# Designing a nanobody against ThiS

The target is ThiS from Fusobacteriaceae, a small sulfur carrier protein of thiamine biosynthesis. The site spans strands, loops and a little helix, mixing nonpolar and charged side chains.

Target sequence: MNIILNGEKYEISKDNITVEELLNELSVKWNIDLSGAVVLVNDEIVKKNNWKTEKIAEDYHLEVLSFVSGG

Starting nanobody: QVQLVESGGGLVQAGGSLRLSCAASGRTSDIRLFGWYRQAPGKQRELVAAIARSGSTDYGDFVKGRFTISRGNAKNTVYLQMNSLSVEDTAVYYCAAVPRYKPGTSGRTLNYIAYWGQGTQVTVSS

Computed backbone of the complex, before any changes:
Amino acid sequence: MNIILNGEKYEISKDNITVEELLNELSVKWNIDLSGAVVLVNDEIVKKNNWKTEKIAEDYHLEVLSFVSGG
Amino acid sequence: QVQLVESGGGLVQAGGSLRLSCAASGRTSDIRLFGWYRQAPGKQRELVAAIARSGSTDYGDFVKGRFTISRGNAKNTVYLQMNSLSVEDTAVYYCAAVPRYKPGTSGRTLNYIAYWGQGTQVTVSS
């Protein structure tokens, strides 16, 4: 399955993945804490309470916007 | 660039209310997300509320319906109405703005908070 993640093509190896499952994958992959992130799907915020149930579909425009302390 | 100025903080009794304001100036036309964050002593900065250009919102779990984020008519001012305040809400509250995202070259740029205000202290006394 292919999506647009933060403006770039991103391939997800599994179908029927939720927003929460994707964020967990990205958090591990890049060693980044995404618990404070704001997630947009097609320019709409996906409420954190809905991350467990919001399914990602082919060609979604997903933006993961997070606070990074330090600097 | 973009400057953010918070106001409305102060000392309030538990159970009381405050309204925080954040005025954005500069190149504000590309801002896609406004947010309020807070940091209590010894804790990490945490999301309080966010509002997208579409008007969609989200809140931190601890808000539990007590706070409301909104935008002014001119879209360059963001408000946080805080009701039913408790001692646990004592923190420095920060306004943040995220402009239109420009992707990095590798697709690995997941953290993008571009502008922060100076913060405003909210102190809730029992």
């Amino acid at each position: 399955m292919n999506i647009i993640l933060n403006g770039e093509k991103y391939e997800i190896s599994k179908d029927n993945i939720t927003v929460e499952e994707l964020l967990n994958e990205l958090s591990v992959k890049w060693n980044i804490d995404l618990s404070g992130a704001v997630v947009l799907v097609n320019d709409e915020i996906v409420k954190k309470n809905n991350w467990k149930t919001e399914k990602i579909a082919e060609d979604y425009h997903l933006e993961v916007l997070s606070f990074v302390s330090g600097g | 660039q973009v400057q953010l100025v918070e106001s409305g903080g102060g000392l309030v009794q538990a159970g009381g209310s405050l309204r925080l304001s954040c005025a954005a100036s500069g190149r504000t036309s590309d801002i896609r997300l406004f947010g309020w964050y807070r940091q209590a002593p010894g804790k990490q900065r945490e999301l309080v509320a966010a509002i997208a250009r579409s008007g969609s919102t989200d809140y931190g779990d601890f808000v539990k319906g007590r706070f409301t984020i909104s935008r002014g008519n001119a879209k360059n001012t963001v408000y946080l109405q805080m009701n039913s305040l408790s001692v646990e809400d004592t923190a420095v509250y920060y306004c943040a703005a995220v402009p239109r995202y420009k992707p990095g070259t590798s697709g690995r740029t997941l953290n993008y908070i571009a502008y922060w205000g100076q913060g405003t202290q909210v102190t809730v006394s029992s």

All structures and binding changes here are computed by a model, not measured. Residues are numbered sequentially along each chain, not by an antibody scheme.

## Trial 1

Is R32I predicted to enhance binding over the starting design?

Result: Yes, it improves predicted binding. In CDR1, Arg32 forms salt bridges with target Asp43 and Glu63, while isoleucine only rests against Glu63. Binder Arg100 now pairs with Asp43, which may make the original charge dispensable. R32I is kept.

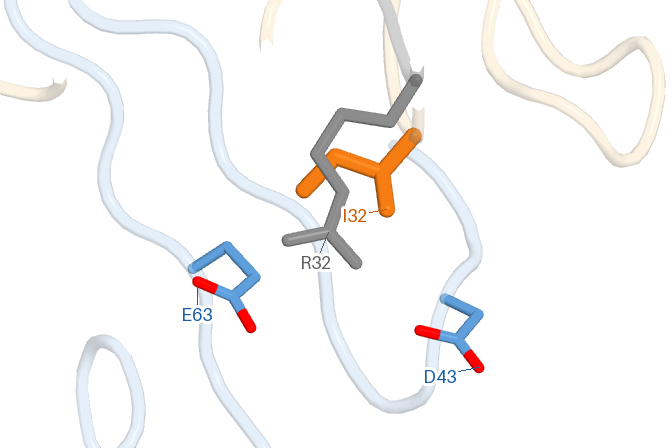
R32I beside target Asp43 and Glu63, with the old side chain gray, the new one orange and target residues blue. Only one of the repeated predictions is pictured each time, with dashes for its possible hydrogen bonds; the text counts only contacts that most of the models share.

## Trial 2

Should L33I bind worse than the running best?

Result: Yes, it is expected to bind worse. This CDR1 side chain still meets target Ile45 and Leu65 but trades Val38 for Leu40. Branching nearer the backbone may fit this nonpolar patch less well. Leu33 stays.

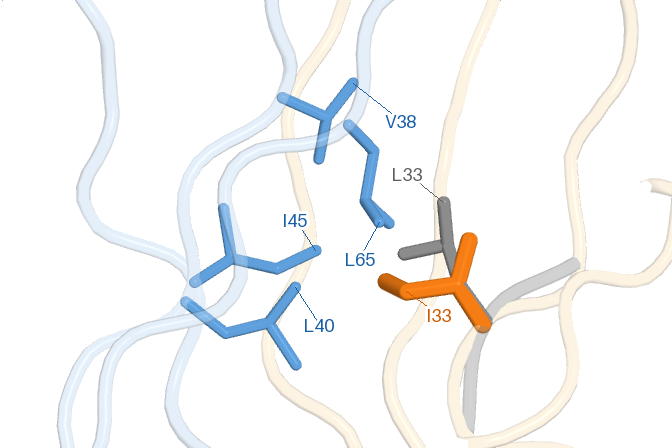
L33I among target Val38, Leu40, Ile45 and Leu65.

## Trial 3

How would a binder carrying T105S+L110E fare against the running best?

Result: Better, the model predicts. In CDR3, Leu110 lies against target Trp30, Leu34 and Val64, whereas glutamate only grazes target Ile32. Binder Ser105 brushes target Glu8, where threonine has no lasting contact. Meanwhile, binder Gly107 gains a backbone hydrogen bond to target Asn6, and binder Arg108 settles against target Trp30. These gains may outweigh the lost packing, though neither mutation can be credited alone. Both are kept.

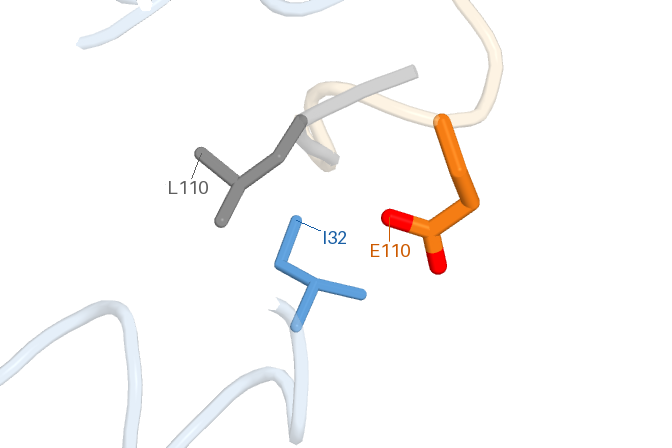
L110E near target Ile32, with the old binder overlaid on the new pose.

## Trial 4

Is S106G+Y112I better, worse or the same as the running best?

Result: Better, by prediction. In CDR3, Ile112 keeps tyrosine's packing against target Asn6, Leu65 and Phe67 without its hydrogen bond to Glu63, and position 106 still skims target Glu8. Binder Lys102 replaces Arg100 as Glu63's salt-bridge partner. New hydrogen bonds join binder Arg45 to the backbone of target Phe67, and binder Thr109 to target Asn6. The benefit may therefore be indirect. Both mutations carry forward.

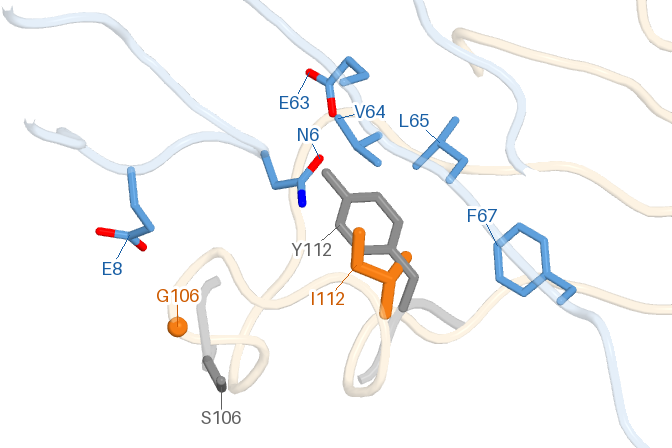
S106G+Y112I with target Asn6, Glu8, Glu63, Leu65 and Phe67.

## Trial 5

Does S56R+G106S enhance binding?

Result: No, predicted binding falls sharply. In CDR2, Ser56 hydrogen-bonds to target Glu44 and the Ile45 backbone. Arginine substitutes a salt bridge with Glu44, while binder Thr57 and Thr109 lose their bonds to target Lys47 and Asn6, respectively. Position 106 still grazes target Glu8. One charge pair may not repay several hydrogen bonds, but either mutation could be responsible. Both are dropped.

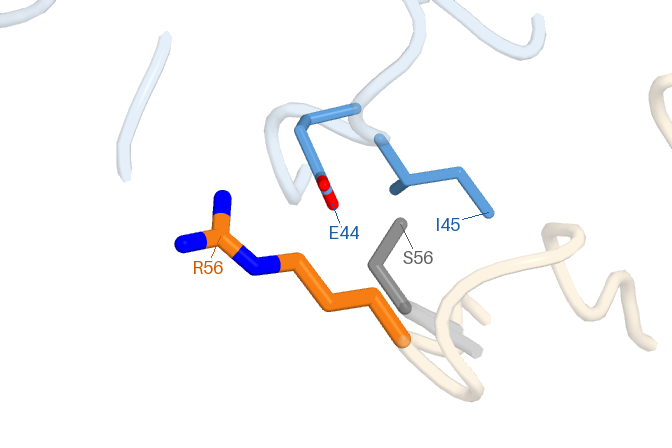
S56R beside target Glu44 and Ile45.

## Trial 6

Should we expect K102E+T109F to bind worse than the running best?

Result: Yes, far worse in the model. In CDR3, reversing Lys102's charge removes its salt bridge with target Glu63. Phe109 reaches nonpolar target residues, including Leu26 and Trp30, but lacks threonine's hydrogen bonds to Asn6 and the Val64 backbone. Either loss could matter, and neither mutation is kept.

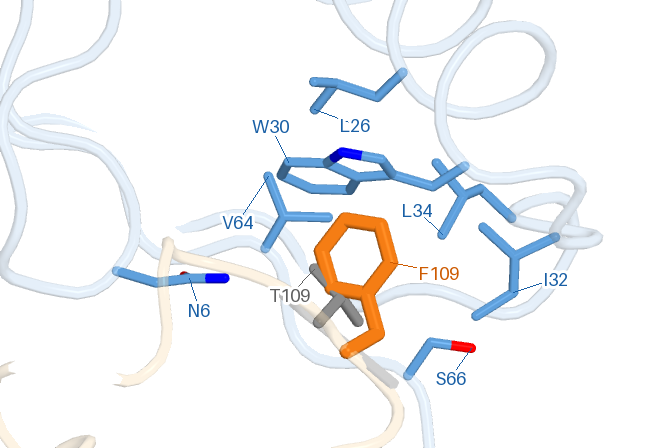
T109F among target Asn6, Leu26, Trp30, Ile32 and Val64.

## Trial 7

Were the binder to carry V98L, how would it fare?

Result: Predicted binding is much worse. Like valine, leucine at this CDR3 position contacts target Leu65 and Phe67, but the binder shifts. Despite new CDR2 contacts, binder Arg45 loses target Phe67 and Ser69, and binder Ala50 loses target Val38. The extra bulk probably does not fit the original pose. Val98 stays.

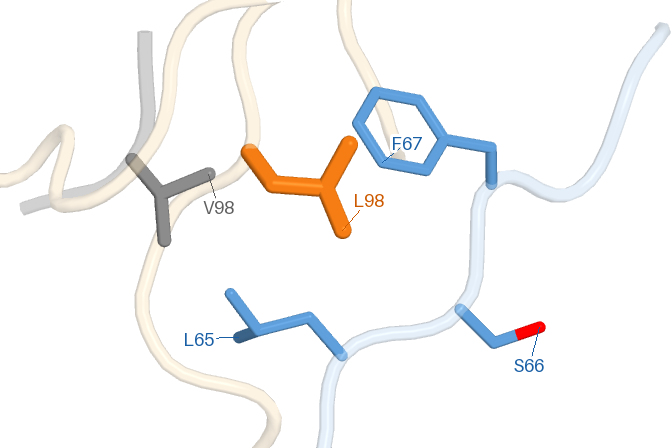
V98L against target Leu65, Ser66 and Phe67.

## Trial 8

Is D58E+R108P better, worse or the same for binding?

Result: Far worse, as computed. In CDR2, Glu58 retains aspartate's contacts with target Lys47 and Lys48 and adds Ile45. In CDR3, Pro108 hardly reaches target Trp30, arginine's packing partner, and binder Lys102 and Thr109 lose their bonds to target Glu63 and Asn6. Proline may distort the loop, although its effect is not isolated. Both are discarded.

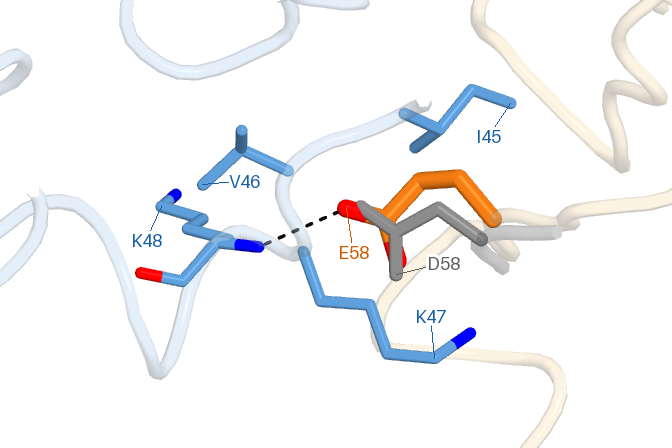
D58E beside target Ile45, Val46, Lys47 and Lys48.

## Trial 9

Is G107F worse at binding than the running best?

Result: Yes, it is predicted to be far worse. The backbone hydrogen bond from Gly107 to target Asn6 disappears, and phenylalanine merely brushes target Glu8. CDR3 neighbours Lys102, Arg108 and Thr109 also lose contacts, suggesting that the loop depends on glycine's small size or flexibility. Gly107 stays.

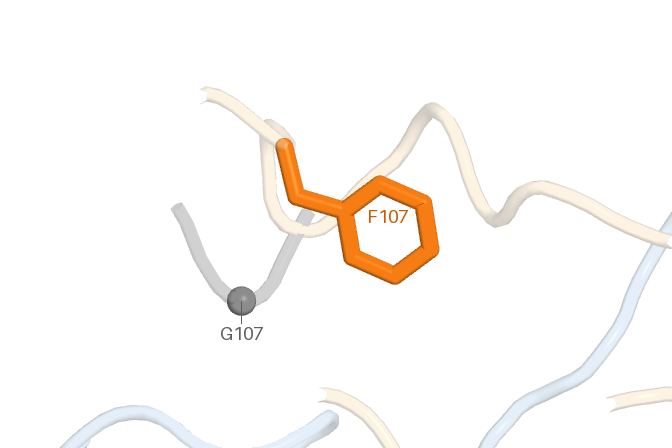
G107F, with the old binder overlaid on the new pose.

## Trial 10

Does G106R strengthen binding?

Result: No, it reduces modelled binding. Like glycine, arginine only skims target Glu8, forming no salt bridge, while binder Thr109 loses target Asn6, Leu34 and Val64. Glycine may let CDR3 bend so as to seat Thr109. Gly106 stays.

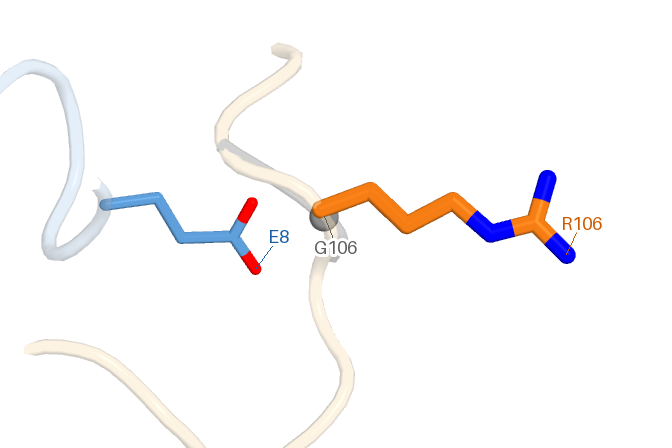
G106R near target Glu8.

## Trial 11

Should R108G bind worse than the running best?

Result: Yes, the predicted loss is large. Arg108 lays its long side chain against target Trp30, whereas glycine makes no lasting contact. Binder Arg45 and Lys102 lose their partners too, so this CDR3 contact may steady the wider interface. Arg108 stays.

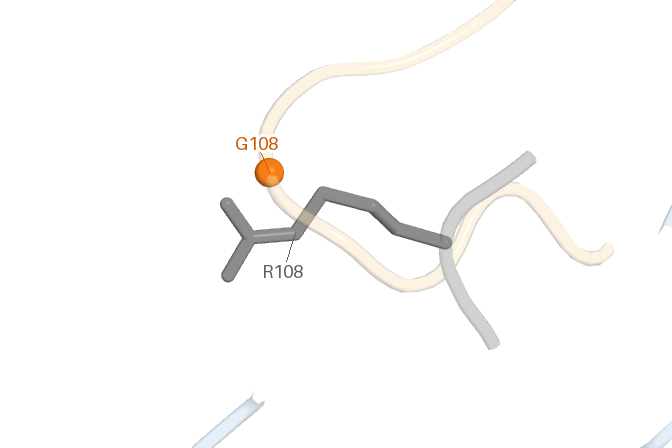
R108G, with the old binder superimposed on the new pose.

## Trial 12

How would T109P fare against the running best?

Result: Worse, by prediction. Proline preserves this CDR3 position's packing with target Trp30, Leu34 and Val64, but loses Leu65, Ser66 and the hydrogen bonds to Asn6 and the Val64 backbone. Nonpolar contact alone appears not to replace threonine's hydroxyl. Thr109 stays.

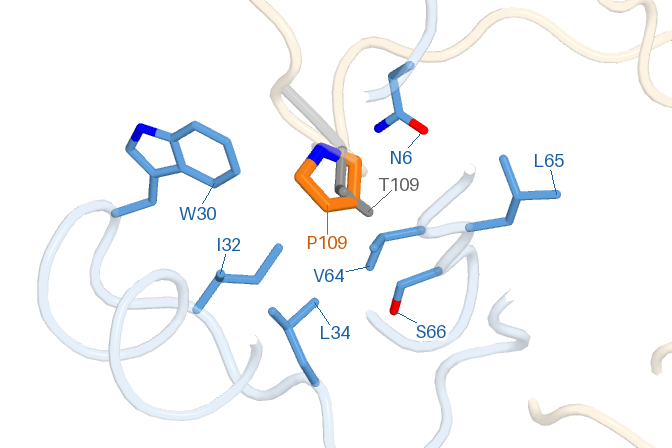
T109P among target Asn6, Trp30, Leu34 and Val64.

## Trial 13

Is T57H better, worse or the same as the running best?

Result: About the same in the model. In CDR2, histidine loses threonine's side-chain hydrogen bond to target Lys47 but keeps the one made by its own backbone. The side-chain bond therefore seems to add little. With no clear gain, Thr57 stays.

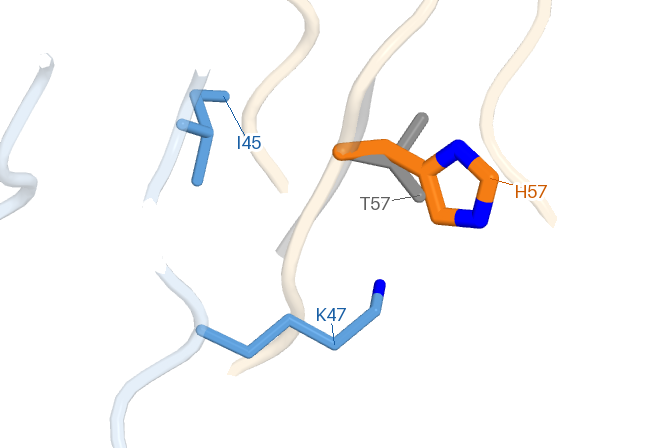
T57H beside target Ile45 and Lys47.

## Trial 14

Is T109V+I112F worse at binding than the running best?

Result: Yes, predicted binding is much weaker. In CDR3, valine resembles threonine in shape and retains much of its packing, but makes neither hydrogen bond. Phe112 keeps target Leu65 and Phe67 while exchanging Asn6 for Ser66. The missing hydroxyl is a plausible cause, as is the bulkier ring. Neither mutation is kept.

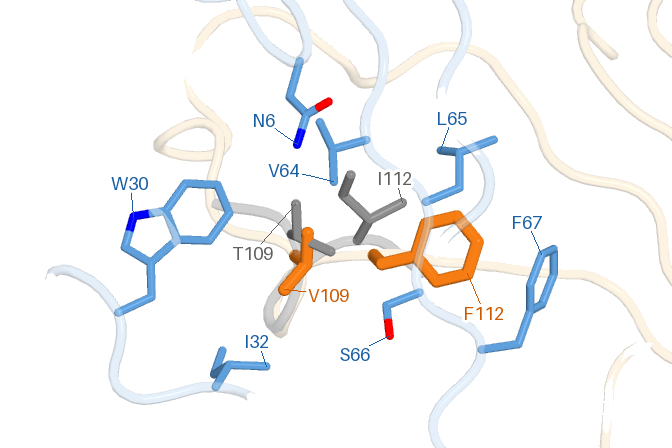
T109V+I112F with target Asn6, Trp30, Val64, Leu65, Ser66 and Phe67.

## Trial 15

Does T109W enhance binding?

Result: No, it greatly reduces predicted binding. Tryptophan contacts target Ile32, Leu34 and Ser66, giving up Trp30, Val64, Leu65 and both of threonine's hydrogen bonds. Its ring is probably too large for threonine's place in CDR3. Thr109 stays.

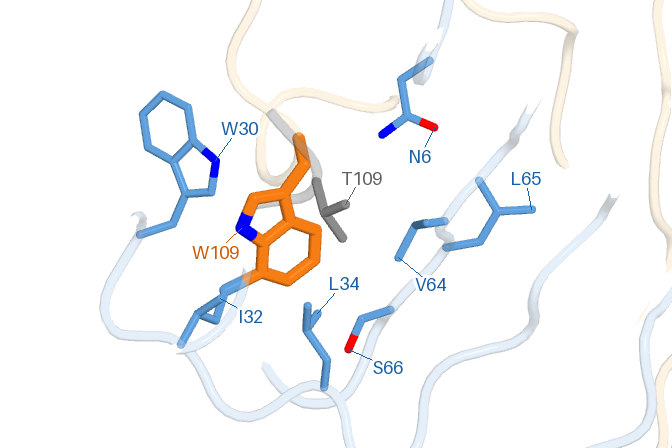
T109W among target Asn6, Trp30, Ile32, Leu34, Val64 and Ser66.

## Trial 16

Should V98I bind worse than the running best?

Result: Yes, it is expected to be far worse. Isoleucine keeps valine's contacts with target Leu65 and Phe67, yet framework Arg45 again loses target Phe67 and Ser69. Since leucine behaves similarly, size seems a likelier cause than branching. Val98 stays.

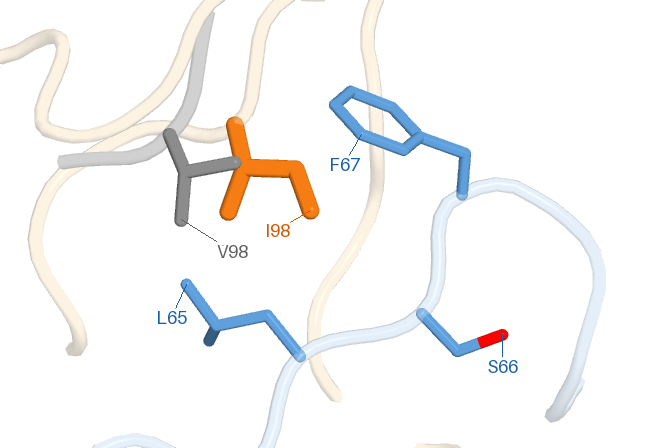
V98I against target Leu65, Ser66 and Phe67.

## What the predictions favor

The overall best design carries R32I+T105S+S106G+L110E+Y112I. It is predicted to bind far better than the start, with a confidently modelled interface.

Final sequence: QVQLVESGGGLVQAGGSLRLSCAASGRTSDIILFGWYRQAPGKQRELVAAIARSGSTDYGDFVKGRFTISRGNAKNTVYLQMNSLSVEDTAVYYCAAVPRYKPGSGGRTENIIAYWGQGTQVTVSS

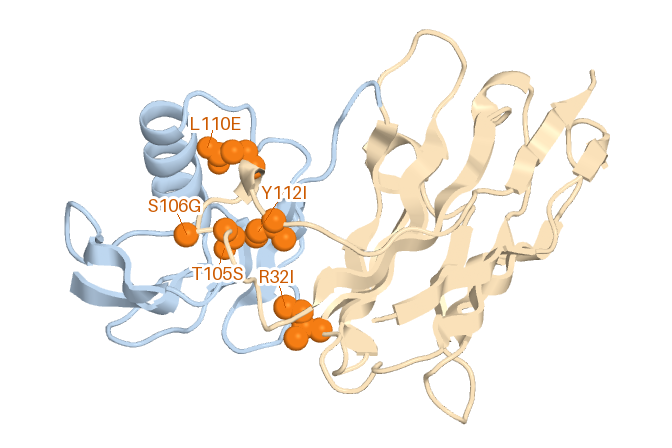
The final complex, with the target pale blue, the binder pale orange and side chains that differ from the start as orange spheres.

The predictions favor a CDR3 that places a small, hydroxyl-bearing Thr109 against target Trp30, Leu34 and Val64, hydrogen-bonded to Asn6 and the Val64 backbone. Glycines at binder positions 106 and 107 appear to permit this fit, flanked by Arg108 on target Trp30. Positive side chains at binder positions 100 and 102 meet target Asp43 and Glu63.

The target's nonpolar surface at Val38, Ile45, Leu65 and Phe67 suits closely fitted aliphatic residues: binder Leu33, Val98 and Ile112. Framework Tyr37, Arg45 and Trp116 also engage Phe67. In CDR2, short polar side chains bond along the target from Glu44 to Lys48, though position 57 tolerates histidine. At binder position 32, isoleucine is favored over arginine.

The predictions argue against enlarging binder Val98, replacing the two glycines, stripping away Arg108's side chain or removing Thr109's hydroxyl. They also caution against adding arginine simply because a target glutamate is nearby.